The target is the transcriptional repressor PaaX-like central Cas2-like domain-containing protein from the Parcubacteria group.

Target sequence: MEKRQTKRIYRAKRIYSPIKQRILLLLQAGVALSFAGTVGRQLRILGEAANEWKEVDRNYLKQIIREFYKDRLVSEEENADGTKTIVLTEKGKRRAVTFSFGSMKIKQPECWDGQWHIVIFDIPEKHKVARISLRDKLLGLDFFQYQKSVYVYPYPCRNEVDFIVEFFEIRRFVRYGVLTEITNEAELLLRFNLKKPPRPKSS

Starting minibinder sequence: DEVEEIEYTLEELKYFADQFQKKLDAGGGSMPPLMFMELLDVLQVAEENVETEEDPELHAKLKSIADIALAAYDAAQ

Here is the predicted structure of the unmutated complex.
Amino acid sequence: MEKRQTKRIYRAKRIYSPIKQRILLLLQAGVALSFAGTVGRQLRILGEAANEWKEVDRNYLKQIIREFYKDRLVSEEENADGTKTIVLTEKGKRRAVTFSFGSMKIKQPECWDGQWHIVIFDIPEKHKVARISLRDKLLGLDFFQYQKSVYVYPYPCRNEVDFIVEFFEIRRFVRYGVLTEITNEAELLLRFNLKKPPRPKSS
Amino acid sequence: DEVEEIEYTLEELKYFADQFQKKLDAGGGSMPPLMFMELLDVLQVAEENVETEEDPELHAKLKSIADIALAAYDAAQ
Repeated sequence: MEKRQTKRIYRAKRIYSPIKQRILLLLQAGVALSFAGTVGRQLRILGEAANEWKEVDRNYLKQIIREFYKDRLVSEEENADGTKTIVLTEKGKRRAVTFSFGSMKIKQPECWDGQWHIVIFDIPEKHKVARISLRDKLLGLDFFQYQKSVYVYPYPCRNEVDFIVEFFEIRRFVRYGVLTEITNEAELLLRFNLKKPPRPKSS
Repeated sequence: DEVEEIEYTLEELKYFADQFQKKLDAGGGSMPPLMFMELLDVLQVAEENVETEEDPELHAKLKSIADIALAAYDAAQ
């Protein structure tokens, strides 16, 4: 309650639907999607669509295209024969680029190597926007807050942390470490649904 | 559909815009892919709130930065 009344918060929603992401990527790749009518009212997808479009239910595809049109991610381009093709707007191209790089999430290997990756920071108040952003990004990457300014994750994540600290120019206040043991490990194992790997054996 | 909300204060949006401008300038009009993805998230927030935005030039600044970075990205493909 008090936070909402003291500062203005600007919000947006990300698209995480695999099907919606796939459709934007197909349009970015130039896979033609031709139609009759108008996107805003009567959208009728024409003819033999490329095999890639057949993977999506046609009514669902129409629904998503209308949604993208309302959001100004796509538009229509008239062909010489009077039919139309769905094209990306500049906004749509920007959105599709984010899906080409994949998730900002840290890559998780198939099995855990038993190491903990920690981020330790002491960022002065004059850099508070950077400190809040680092904390929020670490939590969004699913780090566990071990202490007030100590965050722990079970998988390699130096590249993600380096990006953040270079972007905000705060590297001098931030340390990254790799540990084989840490106290209160049982809580971490439960939090990440992990088991300590056994010692390697010759057999 | 699963949807995650992204939130920023106006102070954060202004801070990000300044940082993105600095990084774009340092890179000669290009930007590392992960940084470009963050820029696009920030721009989305500004665009979806433009009608109620207290700083109307902020959206235009972010869009200009993103247009330059996108052009550089496309040229490198």

None of these binders has been made or tested; all structures and binding effects are predictions.

The first trial makes E47S in the binder's second helix. The variant looks like a worse binder in the prediction than the starting design, which remains the working design. Binder E47 forms a salt bridge with target R94, and a short, neutral serine probably cannot replace it, although the variant has no reliable pose to confirm this.

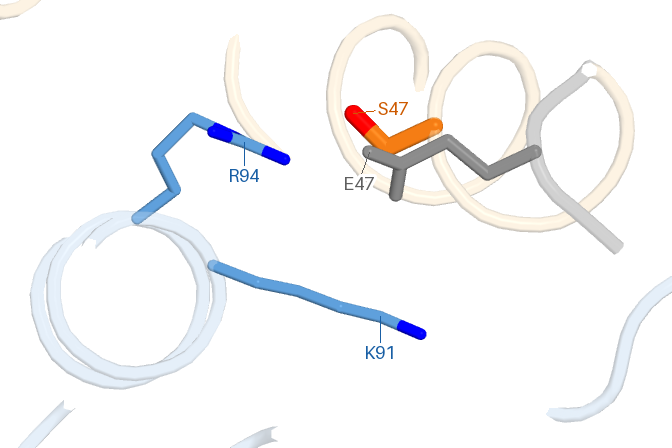
E47S overlaid on the earlier pose near target K91 and R94, with the old side chain gray, the new one orange and target residues blue. In every panel, a dashed line is a polar contact in that particular model; the text follows the consensus of the predictions, so the two can differ.

By the model's reckoning, the D1S+E2D variant is a much stronger binder, and it becomes the working design. In the N-terminal loop, binder D1 touches target S17 and pairs with K20, whereas S1 has no lasting contact; neither does position 2, before or after. Elsewhere, binder E51 gains a salt bridge to target R72, and binder L70 meets target R94. These distant gains may contribute, but the local contacts do not explain the result.

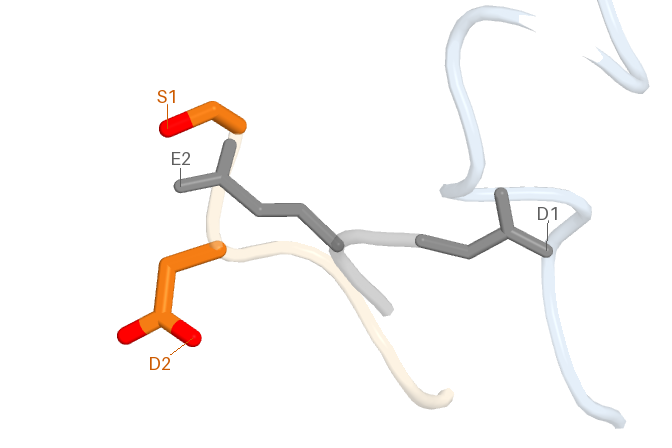
D1S+E2D, with the earlier binder overlaid on the new pose and no target residue near enough to draw.

The M35V+E53Y substitutions sharply reduce predicted affinity. In the second helix, M35 lies against target K137, F167 and F168, while valine meets F163 and F167. In the following loop, E53 pairs with target R8 and hydrogen-bonds to Y10; tyrosine only rests against Y10. Binder L10 and L13 also lose target Y10, and new contacts elsewhere with target F163 and F167 apparently do not compensate. Either edit could be responsible.

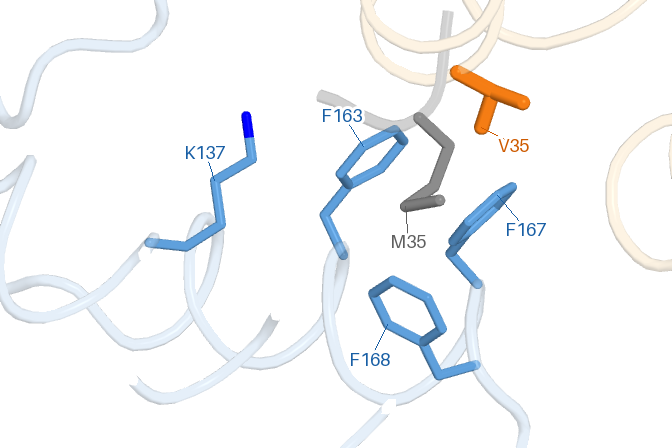
M35V with target K137, F163, F167 and F168.

The M35P+L43Y variant looks like a far worse binder than the working design in the model. It cannot be placed with confidence. Proline may distort the second helix as well as remove the methionine's packing, and tyrosine may be too bulky where binder L43 meets target R94.

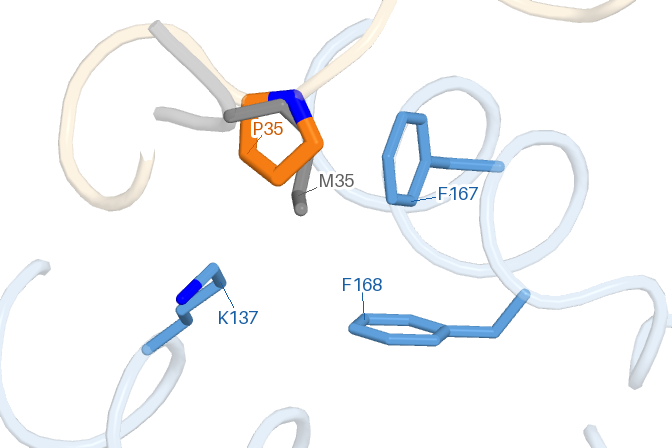
M35P overlaid on the earlier pose near target K137, F167 and F168.

As computed, the E7M+M35Q variant is a much weaker binder. On the binder's strand, E7 touches target I9 and forms a salt bridge with R11 that methionine cannot make. Glutamine at 35 would bring a polar amide to target F167 and F168. Both changes plausibly hurt, but the variant's pose is uncertain and the edits are not separated.

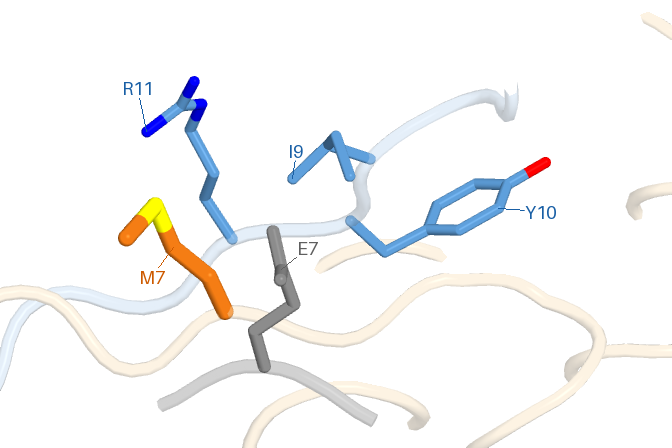
E7M with target I9, Y10 and R11.

The F36L substitution enhances predicted affinity and is carried forward. From the second helix, phenylalanine contacts target V97 and F101, while leucine keeps only F101. A smaller hydrophobic side chain may fit this surface more comfortably, though no added contact accounts for the gain.

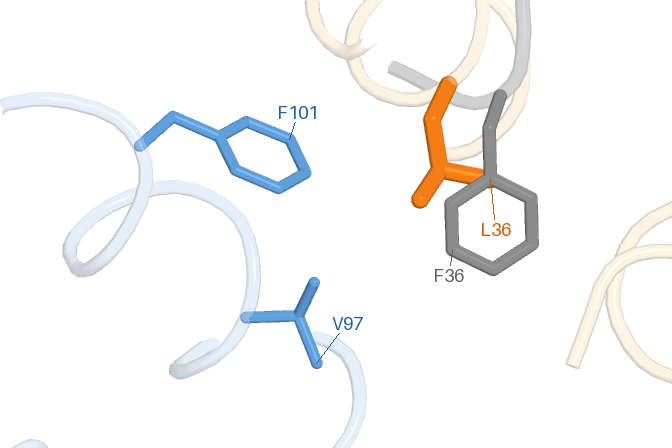
F36L with target V97 and F101.

The Y73E variant looks like a far poorer binder in the prediction. In the third helix, Y73 lies against target R94. Glutamate might seem a natural partner for arginine, yet no dependable pose emerges, suggesting that the ring's packing matters more here than a complementary charge.

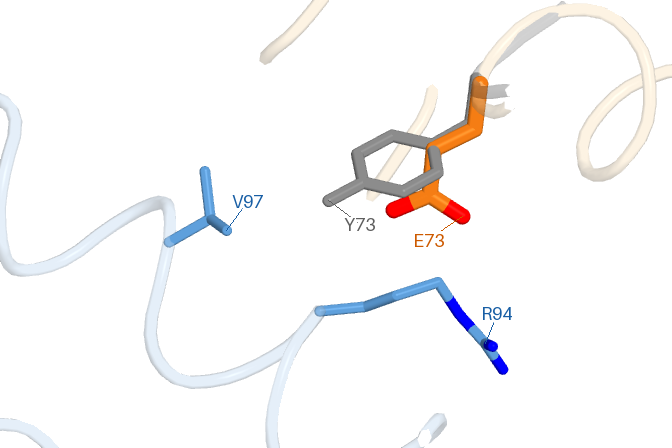
Y73E overlaid on the earlier pose near target R94 and V97.

By the model's reckoning, the L34K+M37A variant is a much weaker binder. Early in the second helix, L34 contacts target K137, G140 and L141, and binder M37 covers target T98 and F101. The variant's placement is unresolved, but lysine would put a positive charge near target K137, and alanine would remove most of the methionine's nonpolar surface.

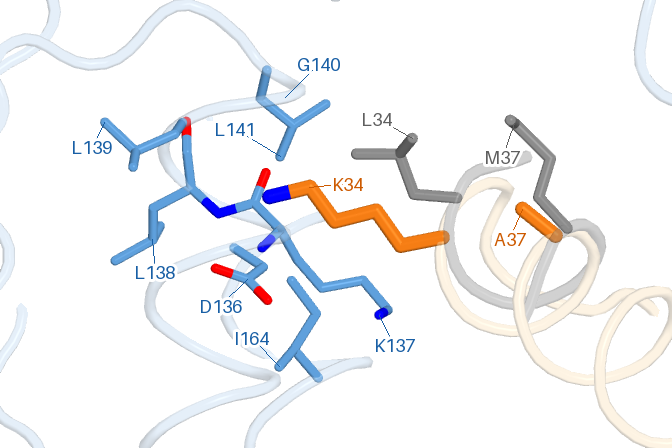
L34K+M37A overlaid on the earlier pose, with target residues including K137, G140, L141 and I164.

The T9D+M37S substitutions reduce predicted affinity. On the strand, D9 keeps threonine's contact with target K7 and adds a salt bridge to it. Serine at 37 retains target F101 but loses T98, and binder M31 and M35 lose target F163. The lost packing seems to outweigh the new charge pair.

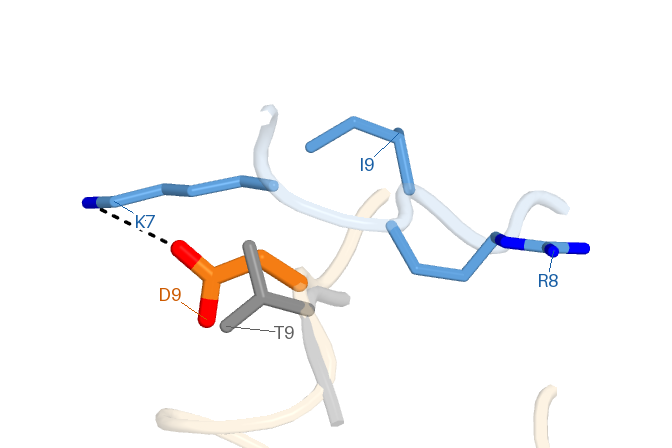
T9D with target K7, R8 and I9.

The Y15F+D41E variant looks like a better binder in the model and becomes the working design. In the first helix, F15 keeps tyrosine's contacts with target V129 and F168 and adds A130, consistent with a nonpolar site that needs no hydroxyl. In the second helix, E41 preserves aspartate's salt bridge to target R14, which gains hydrogen bonds with the backbone of binder V3 and E5. Neither edit can be credited alone.

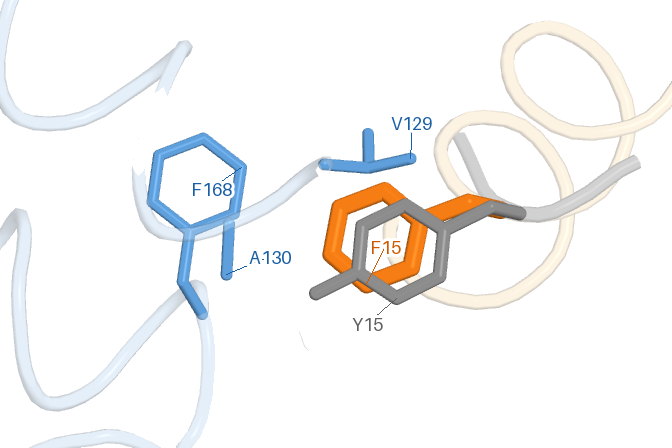
Y15F with target V129, A130 and F168.

The Y8D+M37A variant is computed to be a much weaker binder. Binder Y8 pairs backbone to backbone with target Y10, and aspartate, a poor strand former, may disturb that pairing. Alanine again shortens the side chain facing target T98 and F101. Without a trustworthy pose, both explanations are tentative.

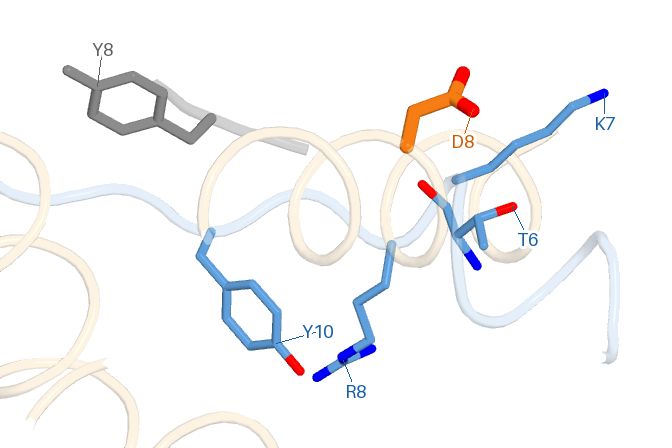
Y8D overlaid on the earlier pose near target T6, K7, R8 and Y10.

The E12Q+E38F substitutions enhance predicted affinity, and both are kept. In the first helix, E12 touches target V129, whereas Q12 hydrogen-bonds to target S133 and D136; a neutral amide should suit that acidic neighbor better. In the second helix, F38 trades glutamate's salt bridge with target K137 for packing against K137, I164 and F167. Binder Y8 and F16 also gain contacts with target K137, although binder V3 and E5 lose their hydrogen bonds to target R14. The benefit belongs to the pair.

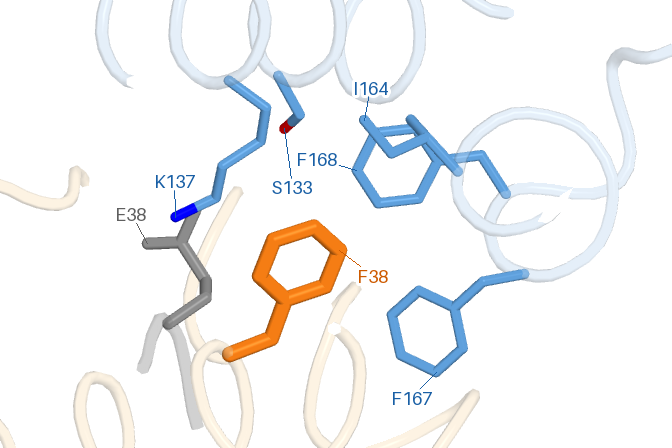
E38F with target S133, K137, I164, F167 and F168.

The V3E+L34S variant looks like a worse binder in the prediction. In the N-terminal loop, V3 rests on target R14, but glutamate finds no steady partner despite its opposite charge. Binder L34 now sits against target E160, F163 and I164, while serine only grazes K137, L141 and E160. Lost nonpolar contact at either site could explain the decline.

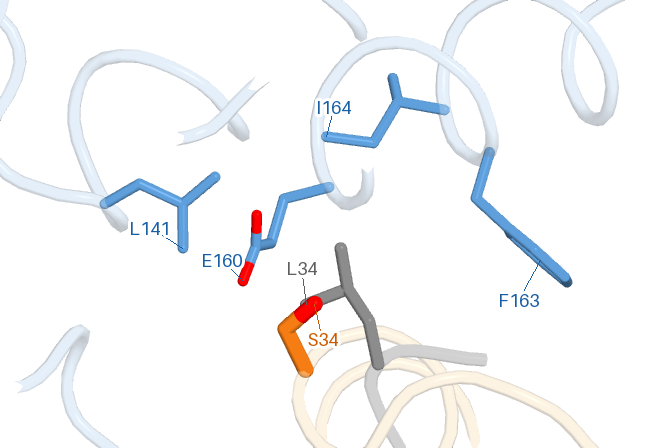
L34S with target L141, E160, F163 and I164.

Applied to the current working design, L34K+M37A again gives a much weaker binder by the model's reckoning. No pose is well defined. Lysine might pair with target E160, but probably replaces leucine poorly against F163 and I164, and alanine would have less reach toward target F101.

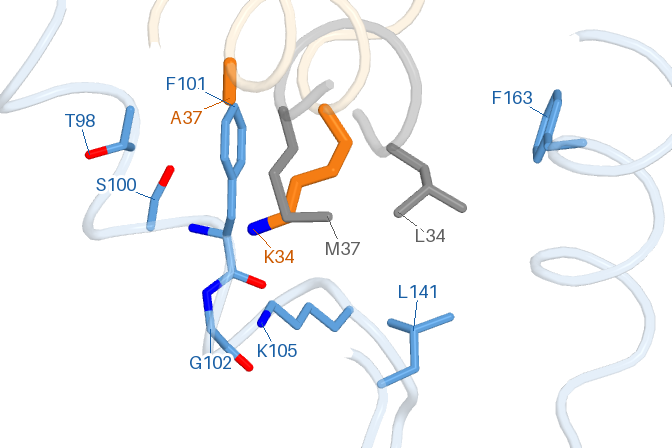
L34K+M37A overlaid on the earlier pose, with target residues including T98, F101, L141 and F163.

The E57Q substitution greatly reduces predicted affinity. In the third helix, E57 only brushes target Q5, and the variant cannot be reliably positioned. The contacts do not explain so large an effect.

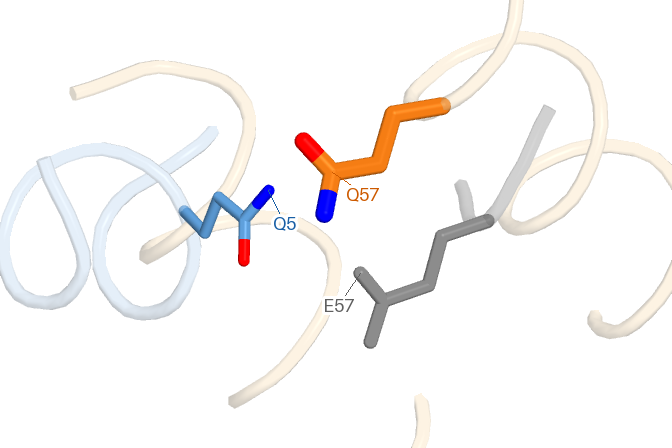
E57Q overlaid on the earlier pose near target Q5.

The E11K variant looks like a far worse binder in the model. In the first helix, E11 contacts target T6 and V129. Lysine may be repelled by the target's strongly basic N-terminal segment, though there is no reliable pose to show it.

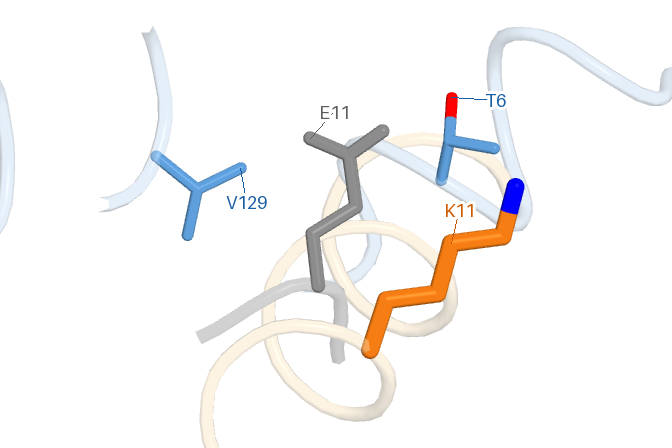
E11K overlaid on the earlier pose near target T6 and V129.

The best design overall carries D1S+E2D+E12Q+Y15F+F36L+E38F+D41E. It is predicted to bind far better than the start, with a confidently modelled interface.

Final sequence: SDVEEIEYTLEQLKFFADQFQKKLDAGGGSMPPLMLMFLLEVLQVAEENVETEEDPELHAKLKSIADIALAAYDAAQ

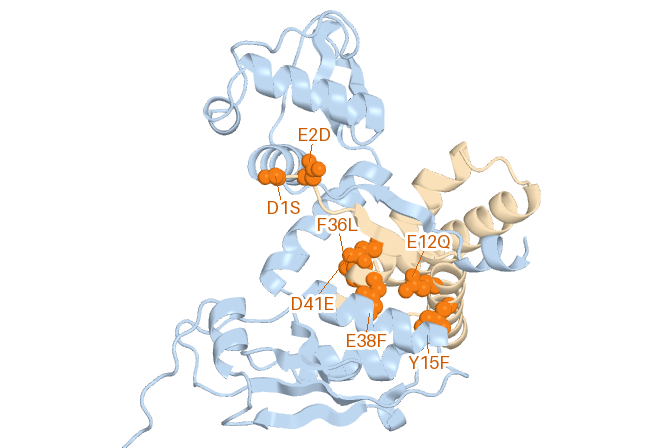
The final complex, with the target pale blue, the binder pale orange and side chains that differ from the start as orange spheres.

The predictions favor a binder whose backbone, at positions 4, 6, 8 and 10, pairs with the target from R14 to R8. Acidic side chains complement the target's arginines: binder E5 and E7 meet target R11, while binder E41, E47 and E53 meet target R14, R94 and R8, respectively. Nonpolar side chains carry much of the rest. Binder F15, F16, L34 and F38 cover the surface formed by target V129, F163, I164, F167 and F168; binder L36 and M37 meet target F101; and binder Y73 lies against target R94. Beside target S133 and D136, the favored design has a neutral amide at position 12.

The predictions disfavor removing the negative charge at binder positions 47 or 57, reversing it at 11, and replacing the ring at 73 with glutamate. They also argue against small or polar residues at 34 and 37 and against replacing binder M35, although those changes appear only alongside other edits.